# Shaping a nanobody against a DUF1659 protein

The target is a DUF1659 domain-containing protein from Clostridiaceae.

Target sequence: MTVSQELQTKELILTFTRLNDQGKNVGELRRIKNFKVTALAEDIHEVAMLIADLSEQTFEGVSVQETSKIQLV

Starting nanobody, numbered sequentially along the chain: EVQLVESGGGLVQPGGSLRLSCAASGFEISERTMSWVRQAPGKGLEWIGTIDKDGSLLYNPSLKSLVTISRDNSKNTLYLQMNSLRAEDTATYYCAANKSGSSSSPGGRRYYWGQGTTVTVSS

Co-folded model of the target and the binder:
């Protein structure tokens, strides 16, 4: 019996910070769902840098969240 | 010396198609990562897609079915083909090219930007 794992989705999670009304740094997340599953980390970083270049908020980083299908074959 | 000039915008009916152009000078587009971005009135900027030096394409998944990015290296021009346009696609469309290194200032901009071309989708 064999269990398979098949990558289904990638979601990009970009983290930004801003100052609130009290002058405190607060985190904000910006997500890009259903990103191309074959995208390389280099491609993801480039897209994140482009979006950060456009933002007035401070960019803290980008993460990838992946979902895979697990099933008996 | 580095310059990006978008063109091809205008008024189009819902369901219509439009091809935008981004003419580059001061560098060869085949040597840079190129991107399309748009900004609808009163909204933040939205990334459309990116083509790398090798020609590999990466699209914003929410727009993937409606847009196609291509380039013509002999004309040093980037293209954005848009189909099945809707009113929400009304925006100013910009092209961008990555910079090599941090030549402007420490922590400075990482991209060159064009002035934009405006697309209005309306009956």
């Amino acid at each position: 019996m064999t269990v398979s794992q098949e990558l289904q989705t990638k979601e990009l999670i970009l983290t930004f910070t801003r100052l609130n009304d009290q002058g405190k740094n607060v985190g904000e997340l910006r997500r890009i769902k259903n990103f191309k599953v074959t995208a390389l980390a280099e491609d993801i970083h480039e897209v994140a840098m482009l979006i950060a270049d456009l933002s007035e908020q401070t960019f803290e980083g980008v993460s990838v969240q992946e979902t895979s299908k697990i099933q008996l074959v | 010396e580095v310059q990006l000039v978008e063109s091809g915008g205008g008024l189009v009916q819902p369901g219509g198609s439009l091809r935008l152009s981004c003419a580059a000078s001061g560098f060869e587009i085949s040597e840079r990562t190129m991107s399309w971005v748009r900004q609808a009135p009163g909204k933040g900027l939205e990334w459309i897609g990116t083509i790398d030096k090798d020609g590999s394409l990466l699209y914003n998944p929410s727009l993937k079915s409606l847009v196609t990015i291509s380039r013509d290296n002999s004309k040093n021009t980037l293209y954005l083909q848009m189909n099945s346009l809707r009113a929400e696609d009304t925006a100013t469309y910009y092209c961008a090219a990555n910079k090599s290194g941090s030549s402007s200032s420490p922590g400075g901009r990482r991209y060159y930007w064009g002035q934009g071309t405006t697309v209005t989708v309306s009956s």

All structures and rankings here come from computed predictions of the interface, with no affinity measured.

## The binder's CDR loops

The first mutant, T33K/A96I, ranks about the same as the starting nanobody, which remains the template, the best design so far. The swaps add a positive charge in CDR1 and a branched hydrophobic side chain at the base of CDR3. Neither sequence docks convincingly, so there are no contacts to compare.

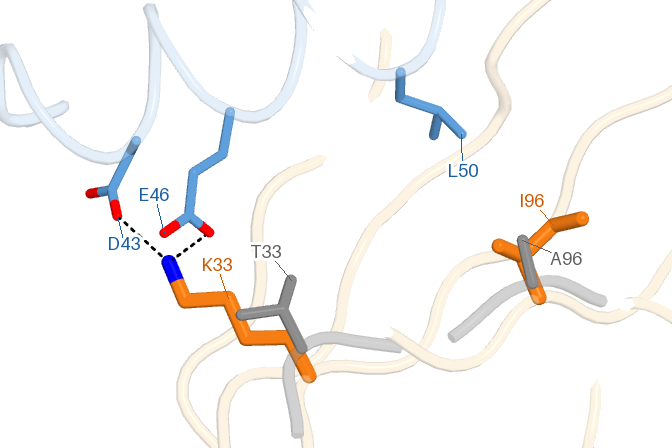
T33K/A96I with target D43, E46 and L50, with old side chains in gray, new ones in orange and target residues in blue. The close-ups each come from a single predicted structure, whose polar contacts are dashed; the description keeps to bonds found in a majority of the models.

T33I/R110K ranks worse than the template. CDR1 loses a hydroxyl, while CDR3 keeps its positive charge but trades a guanidinium group for an amine. With no reliable placement on the target, the decline has no structural explanation.

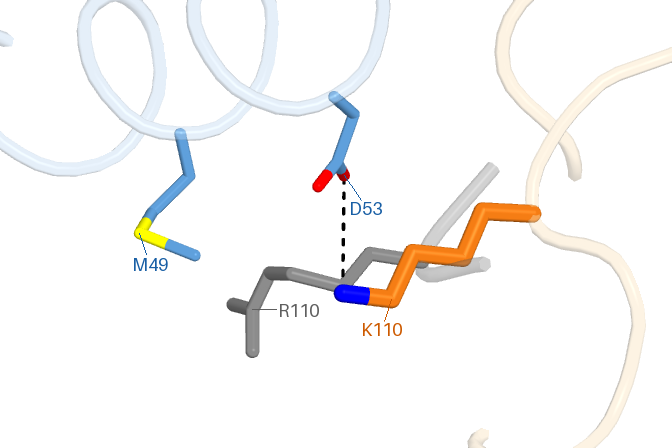
R110K beside target M49 and D53.

R110E alone is expected to be a weaker binder. Reversing the charge is the only change, which suggests that an acid suits this CDR3 position less well than arginine does, although the binding geometry is still uncertain.

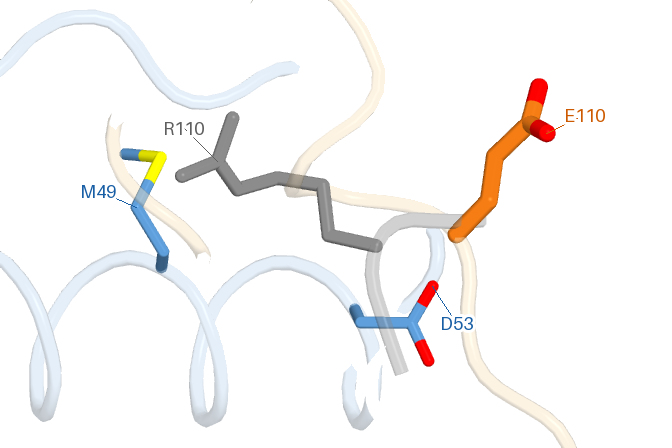
R110E beside target M49 and D53.

With S35M/Y111E, the modelled interface deteriorates. A small polar CDR1 residue becomes long and hydrophobic, and an aromatic CDR3 residue becomes acidic. No dependable complex emerges, and either swap could be responsible.

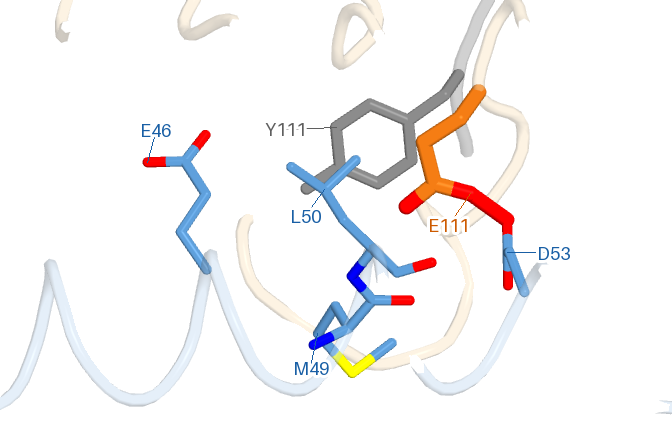
Y111E with target E46, M49, L50 and D53.

N98H/Y111W ranks worse. Both swaps enlarge CDR3 side chains, but the nanobody still has no settled position from which to read their effects.

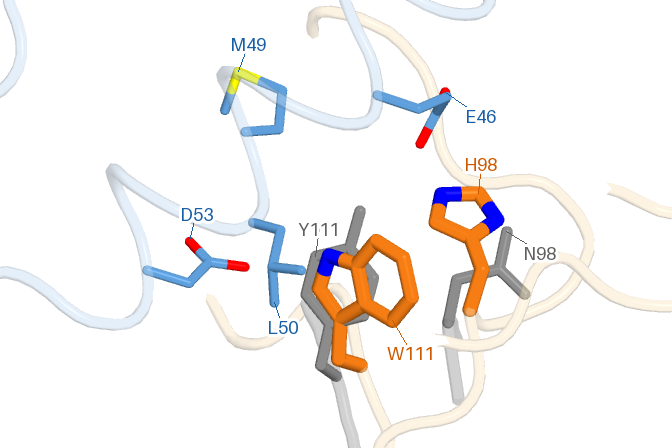
N98H/Y111W with target E46, M49, L50 and D53.

T33N/L58W leaves the ranking essentially unchanged. An amide in CDR1 and a large indole in CDR2 produce no trustworthy binding mode, and the starting sequence stays the template.

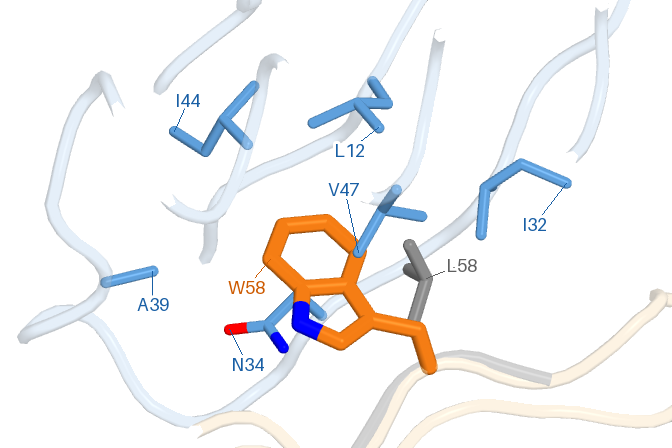
L58W near target I32, N34, A39 and V47, with the old binder laid onto the new pose.

Y111H ranks far better and becomes the template. The nanobody now adopts a well-defined pose, with H111 lying against the target's helical residues M49, L50 and D53 and hydrogen bonding to D53. Histidine offers a compact ring with polar nitrogens, which plausibly suits a spot where hydrophobic side chains meet an acid. Why tyrosine does less well here is unclear, since its contacts in the starting design are unknown.

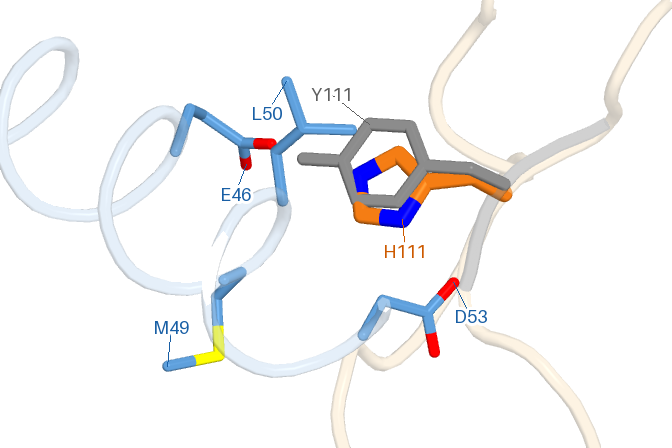
Y111H with target E46, M49, L50 and D53.

## CDR2, CDR3 and the target's loop and helix

L58Y/R110K is expected to be a far weaker binder than the template. In the template, L58 of CDR2 nestles against target F35, K36, A39 and D43, while R110 rests on target M49 and makes a backbone hydrogen bond to target D53. The mutant loses its defined pose altogether. Tyrosine may be too large for the leucine's place, or lysine may replace arginine poorly, but the pair cannot separate these possibilities.

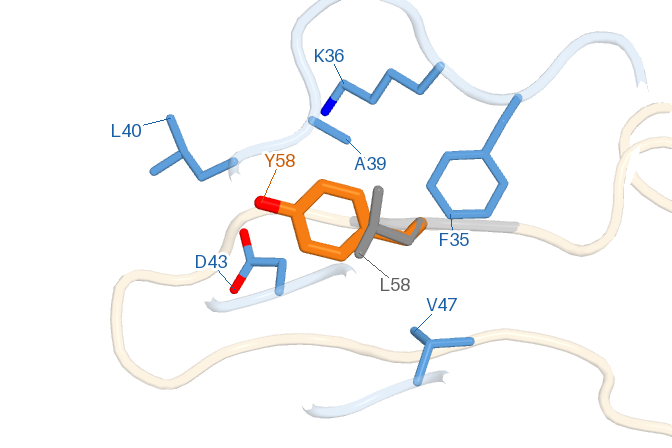
L58Y near target F35, K36, A39 and D43, with the mutant laid onto the earlier design's pose.

T50Y, in CDR2, ranks worse. The threonine only grazes target V47 and L50, whereas the tyrosine reaches target D43 and E46 and hydrogen bonds to D43. Binder H111 also gains a hydrogen bond to target E46. These added contacts do not explain the decline, though the ring's bulk may carry a cost that outweighs them.

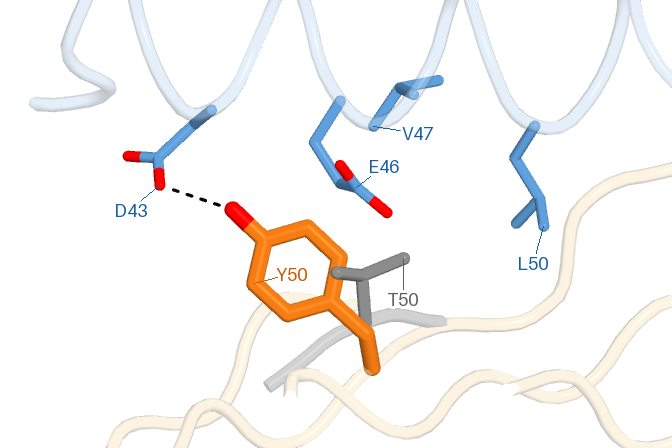
T50Y with target D43, E46, V47 and L50.

With D52I/K53R, the modelled interface improves greatly, and both CDR2 swaps join Y111H in the template. Previously, binder D52 sits close to target D43, pairing like charges, and K53 has no lasting partner. Now I52 lies against target F35 and D43, and R53 forms salt bridges with target E42 and D43. Relieving repulsion and adding attraction probably both help, although neither swap is tested alone.

The pose also shifts. Binder T33 gains a hydrogen bond to target E46, and binder D54 meets target K36 through packing and a backbone hydrogen bond. In the framework, V37 leaves target L50, and W47 leaves target F35 and V47.

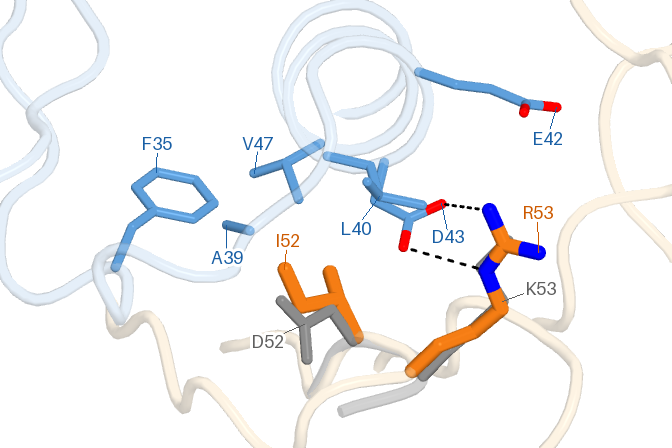
D52I/K53R near target F35, E42 and D43, with the old binder laid onto the new pose.

T50L ranks far worse than this template. Leucine touches target V47 just as threonine does, but the surroundings rearrange. Binder W47 moves from target L50 to L54, binder L58 picks up target V47, and binder D54 loses its hydrogen bonds to target T38 and the A39 backbone. Taken with T50Y, this suggests that position 50 has little room for a larger side chain, whether aromatic or aliphatic.

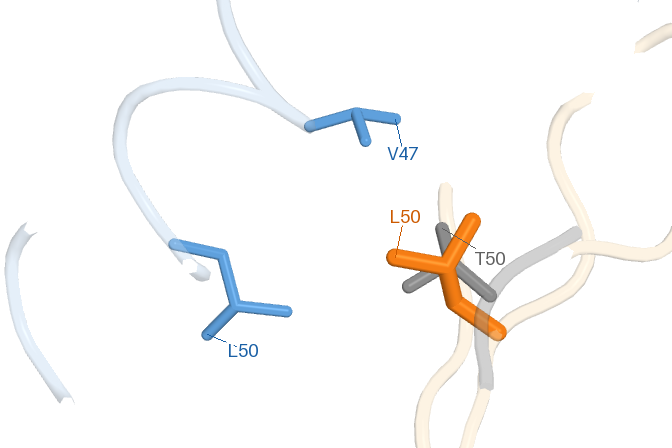
T50L beside target V47 and L50.

For S56N/H111V, the prediction is a much weaker binder. N56 keeps serine's contact with target F35 and its hydrogen bond to the K36 backbone, and adds a bond to the backbone of target N34. V111, however, only brushes target L50, where histidine sits snugly. Binder W47 also loses target L50, T50 loses target V47, and D54 no longer rests against target K36. Removing the ring at 111 is a plausible cause, but a disturbance from N56 cannot be excluded.

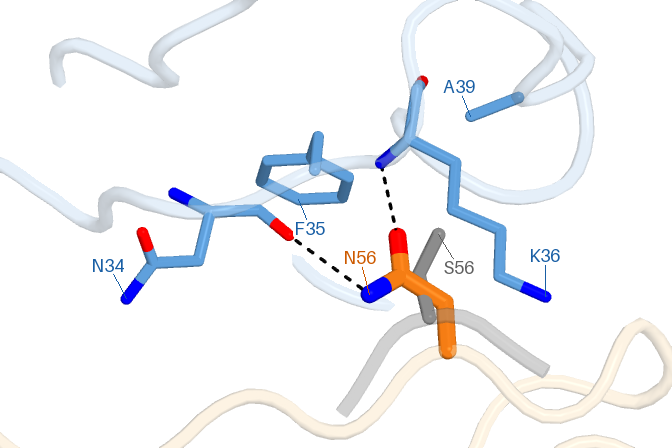
S56N with target N34, F35, K36 and A39.

With R53Y, the modelled interface deteriorates sharply. Arginine's salt bridges to target E42 and D43 are gone, and the nanobody can no longer be placed reliably. A neutral ring cannot balance these neighbouring acids, which suggests that the charge pairing anchors the pose.

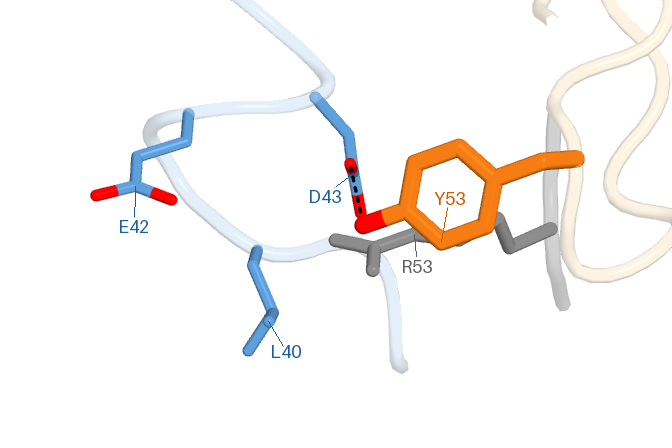
R53Y with target L40, E42 and D43.

## CDR3 along the target helix

L57T/H111Y ranks better and is carried forward as the template. Position 57 in CDR2 only skims target N34 before and after the swap. Y111 keeps histidine's contact with target L50, adds packing against target D53, and hydrogen bonds to both D53 and the L50 backbone. Framework P61 also comes to rest on target I32.

The contacts point to tyrosine as the likelier contributor, without isolating it. This is the residue the starting nanobody has at 111, so its value appears to depend on context, perhaps on CDR2 first holding the pose in place.

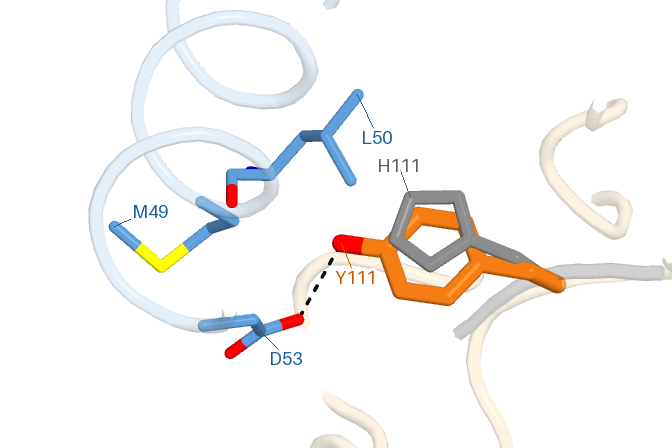
H111Y with target M49, L50 and D53.

K99H ranks level with the template and is not kept. The CDR3 lysine makes only glancing contact with target E46, and histidine finds no steady partner. Binder S103 stops packing against target H45 at no evident cost. Position 99 seems peripheral to the interface.

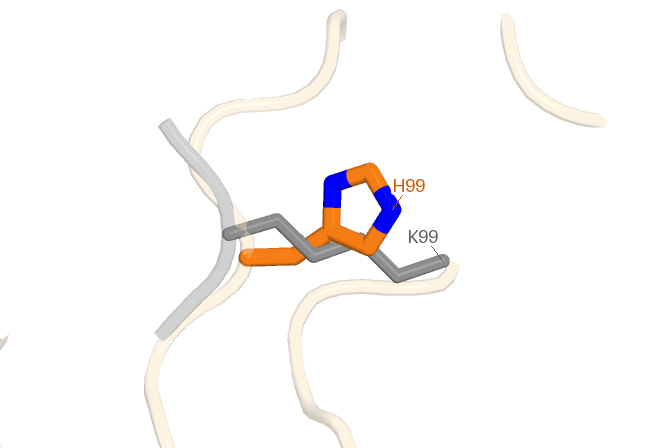
K99H, with no target residue close enough to be drawn.

## CDR2 and the target's acidic patch

R53H is expected to be a far weaker binder. Histidine manages a hydrogen bond to target D43, but the salt bridges with E42 and D43 disappear. Binder D54 loses its packing with target K36 and its hydrogen bond to target T38, and binder T50 parts from target V47. Being shorter and mostly neutral, histidine probably lacks both the reach and the charge this site favors.

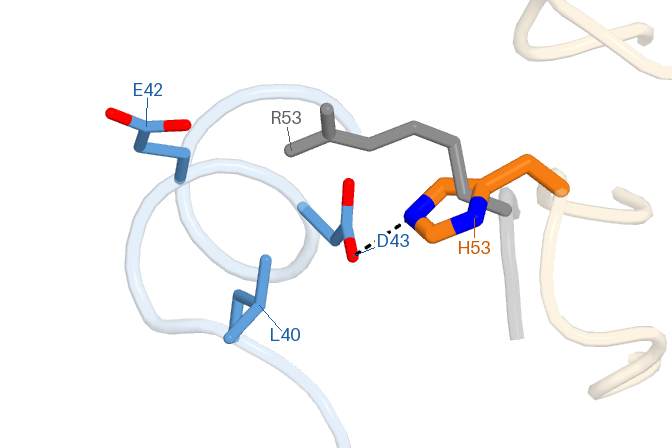
R53H with target L40, E42 and D43.

R53H/L58W ranks far worse than the template. H53 scarcely reaches target D43, while W58 keeps leucine's contact with target F35 but exchanges I32 for A39. Binder T33 no longer packs against target E46, I52 loses target F35, and D54 loses its backbone hydrogen bond to target K36. New contacts from binder W47 and W113 to target V47 and L54, respectively, do not compensate. Because R53H is so costly alone, this mutant says little about tryptophan except that it offers no rescue.

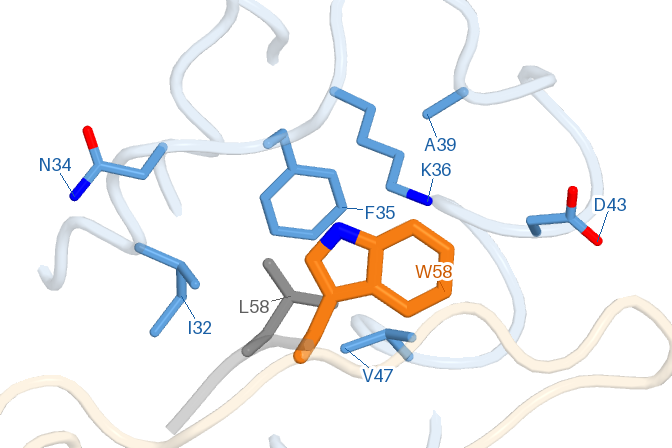
L58W near target I32, F35, K36 and A39.

## The interface as a whole

The best design is the template produced by L57T/H111Y. It ranks far better than the starting nanobody and, because position 111 returns to tyrosine, differs from it only by D52I/K53R/L57T.

Final sequence: EVQLVESGGGLVQPGGSLRLSCAASGFEISERTMSWVRQAPGKGLEWIGTIIRDGSTLYNPSLKSLVTISRDNSKNTLYLQMNSLRAEDTATYYCAANKSGSSSSPGGRRYYWGQGTTVTVSS

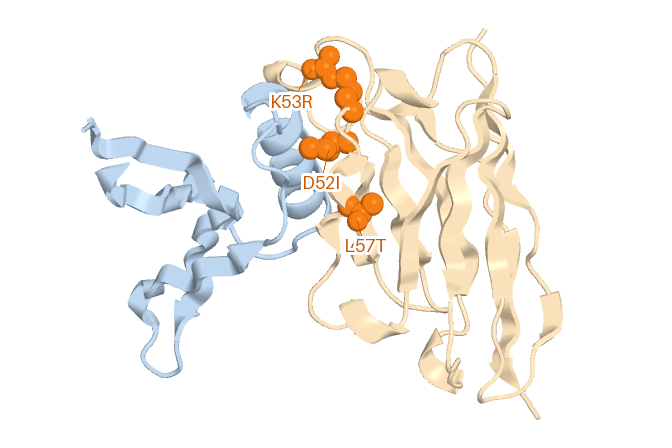
The final complex, with the target in pale blue, the binder in pale orange and the side chains changed by D52I/K53R/L57T as orange spheres.

The predictions favor a binder that complements the acids of the target helix while covering the hydrophobic residues between them. The clearest preference is for arginine at binder position 53, facing target E42 and D43, next to an uncharged, hydrophobic residue at 52. A small side chain such as threonine is favored at 50. In the modelled complex, binder D54 and S56 hydrogen bond to the target loop from K36 to A39, L58 covers target I32 and F35, and T33 hydrogen bonds to target E46.

Further along the helix, the predictions favor arginine at binder position 110, paired with target D53, and a ring at 111 that can lie on target L50 and form hydrogen bonds, with tyrosine serving in the best design. Framework V37, L45 and W47 supply hydrophobic cover for target L50, I51 and L54, though no mutant tests them.

The predictions argue against tyrosine or histidine at 53, extra bulk at 50 and an acid at 110. Less directly, because the evidence comes from paired swaps, they also disfavor an acid at 52 and glutamate, valine or tryptophan at 111.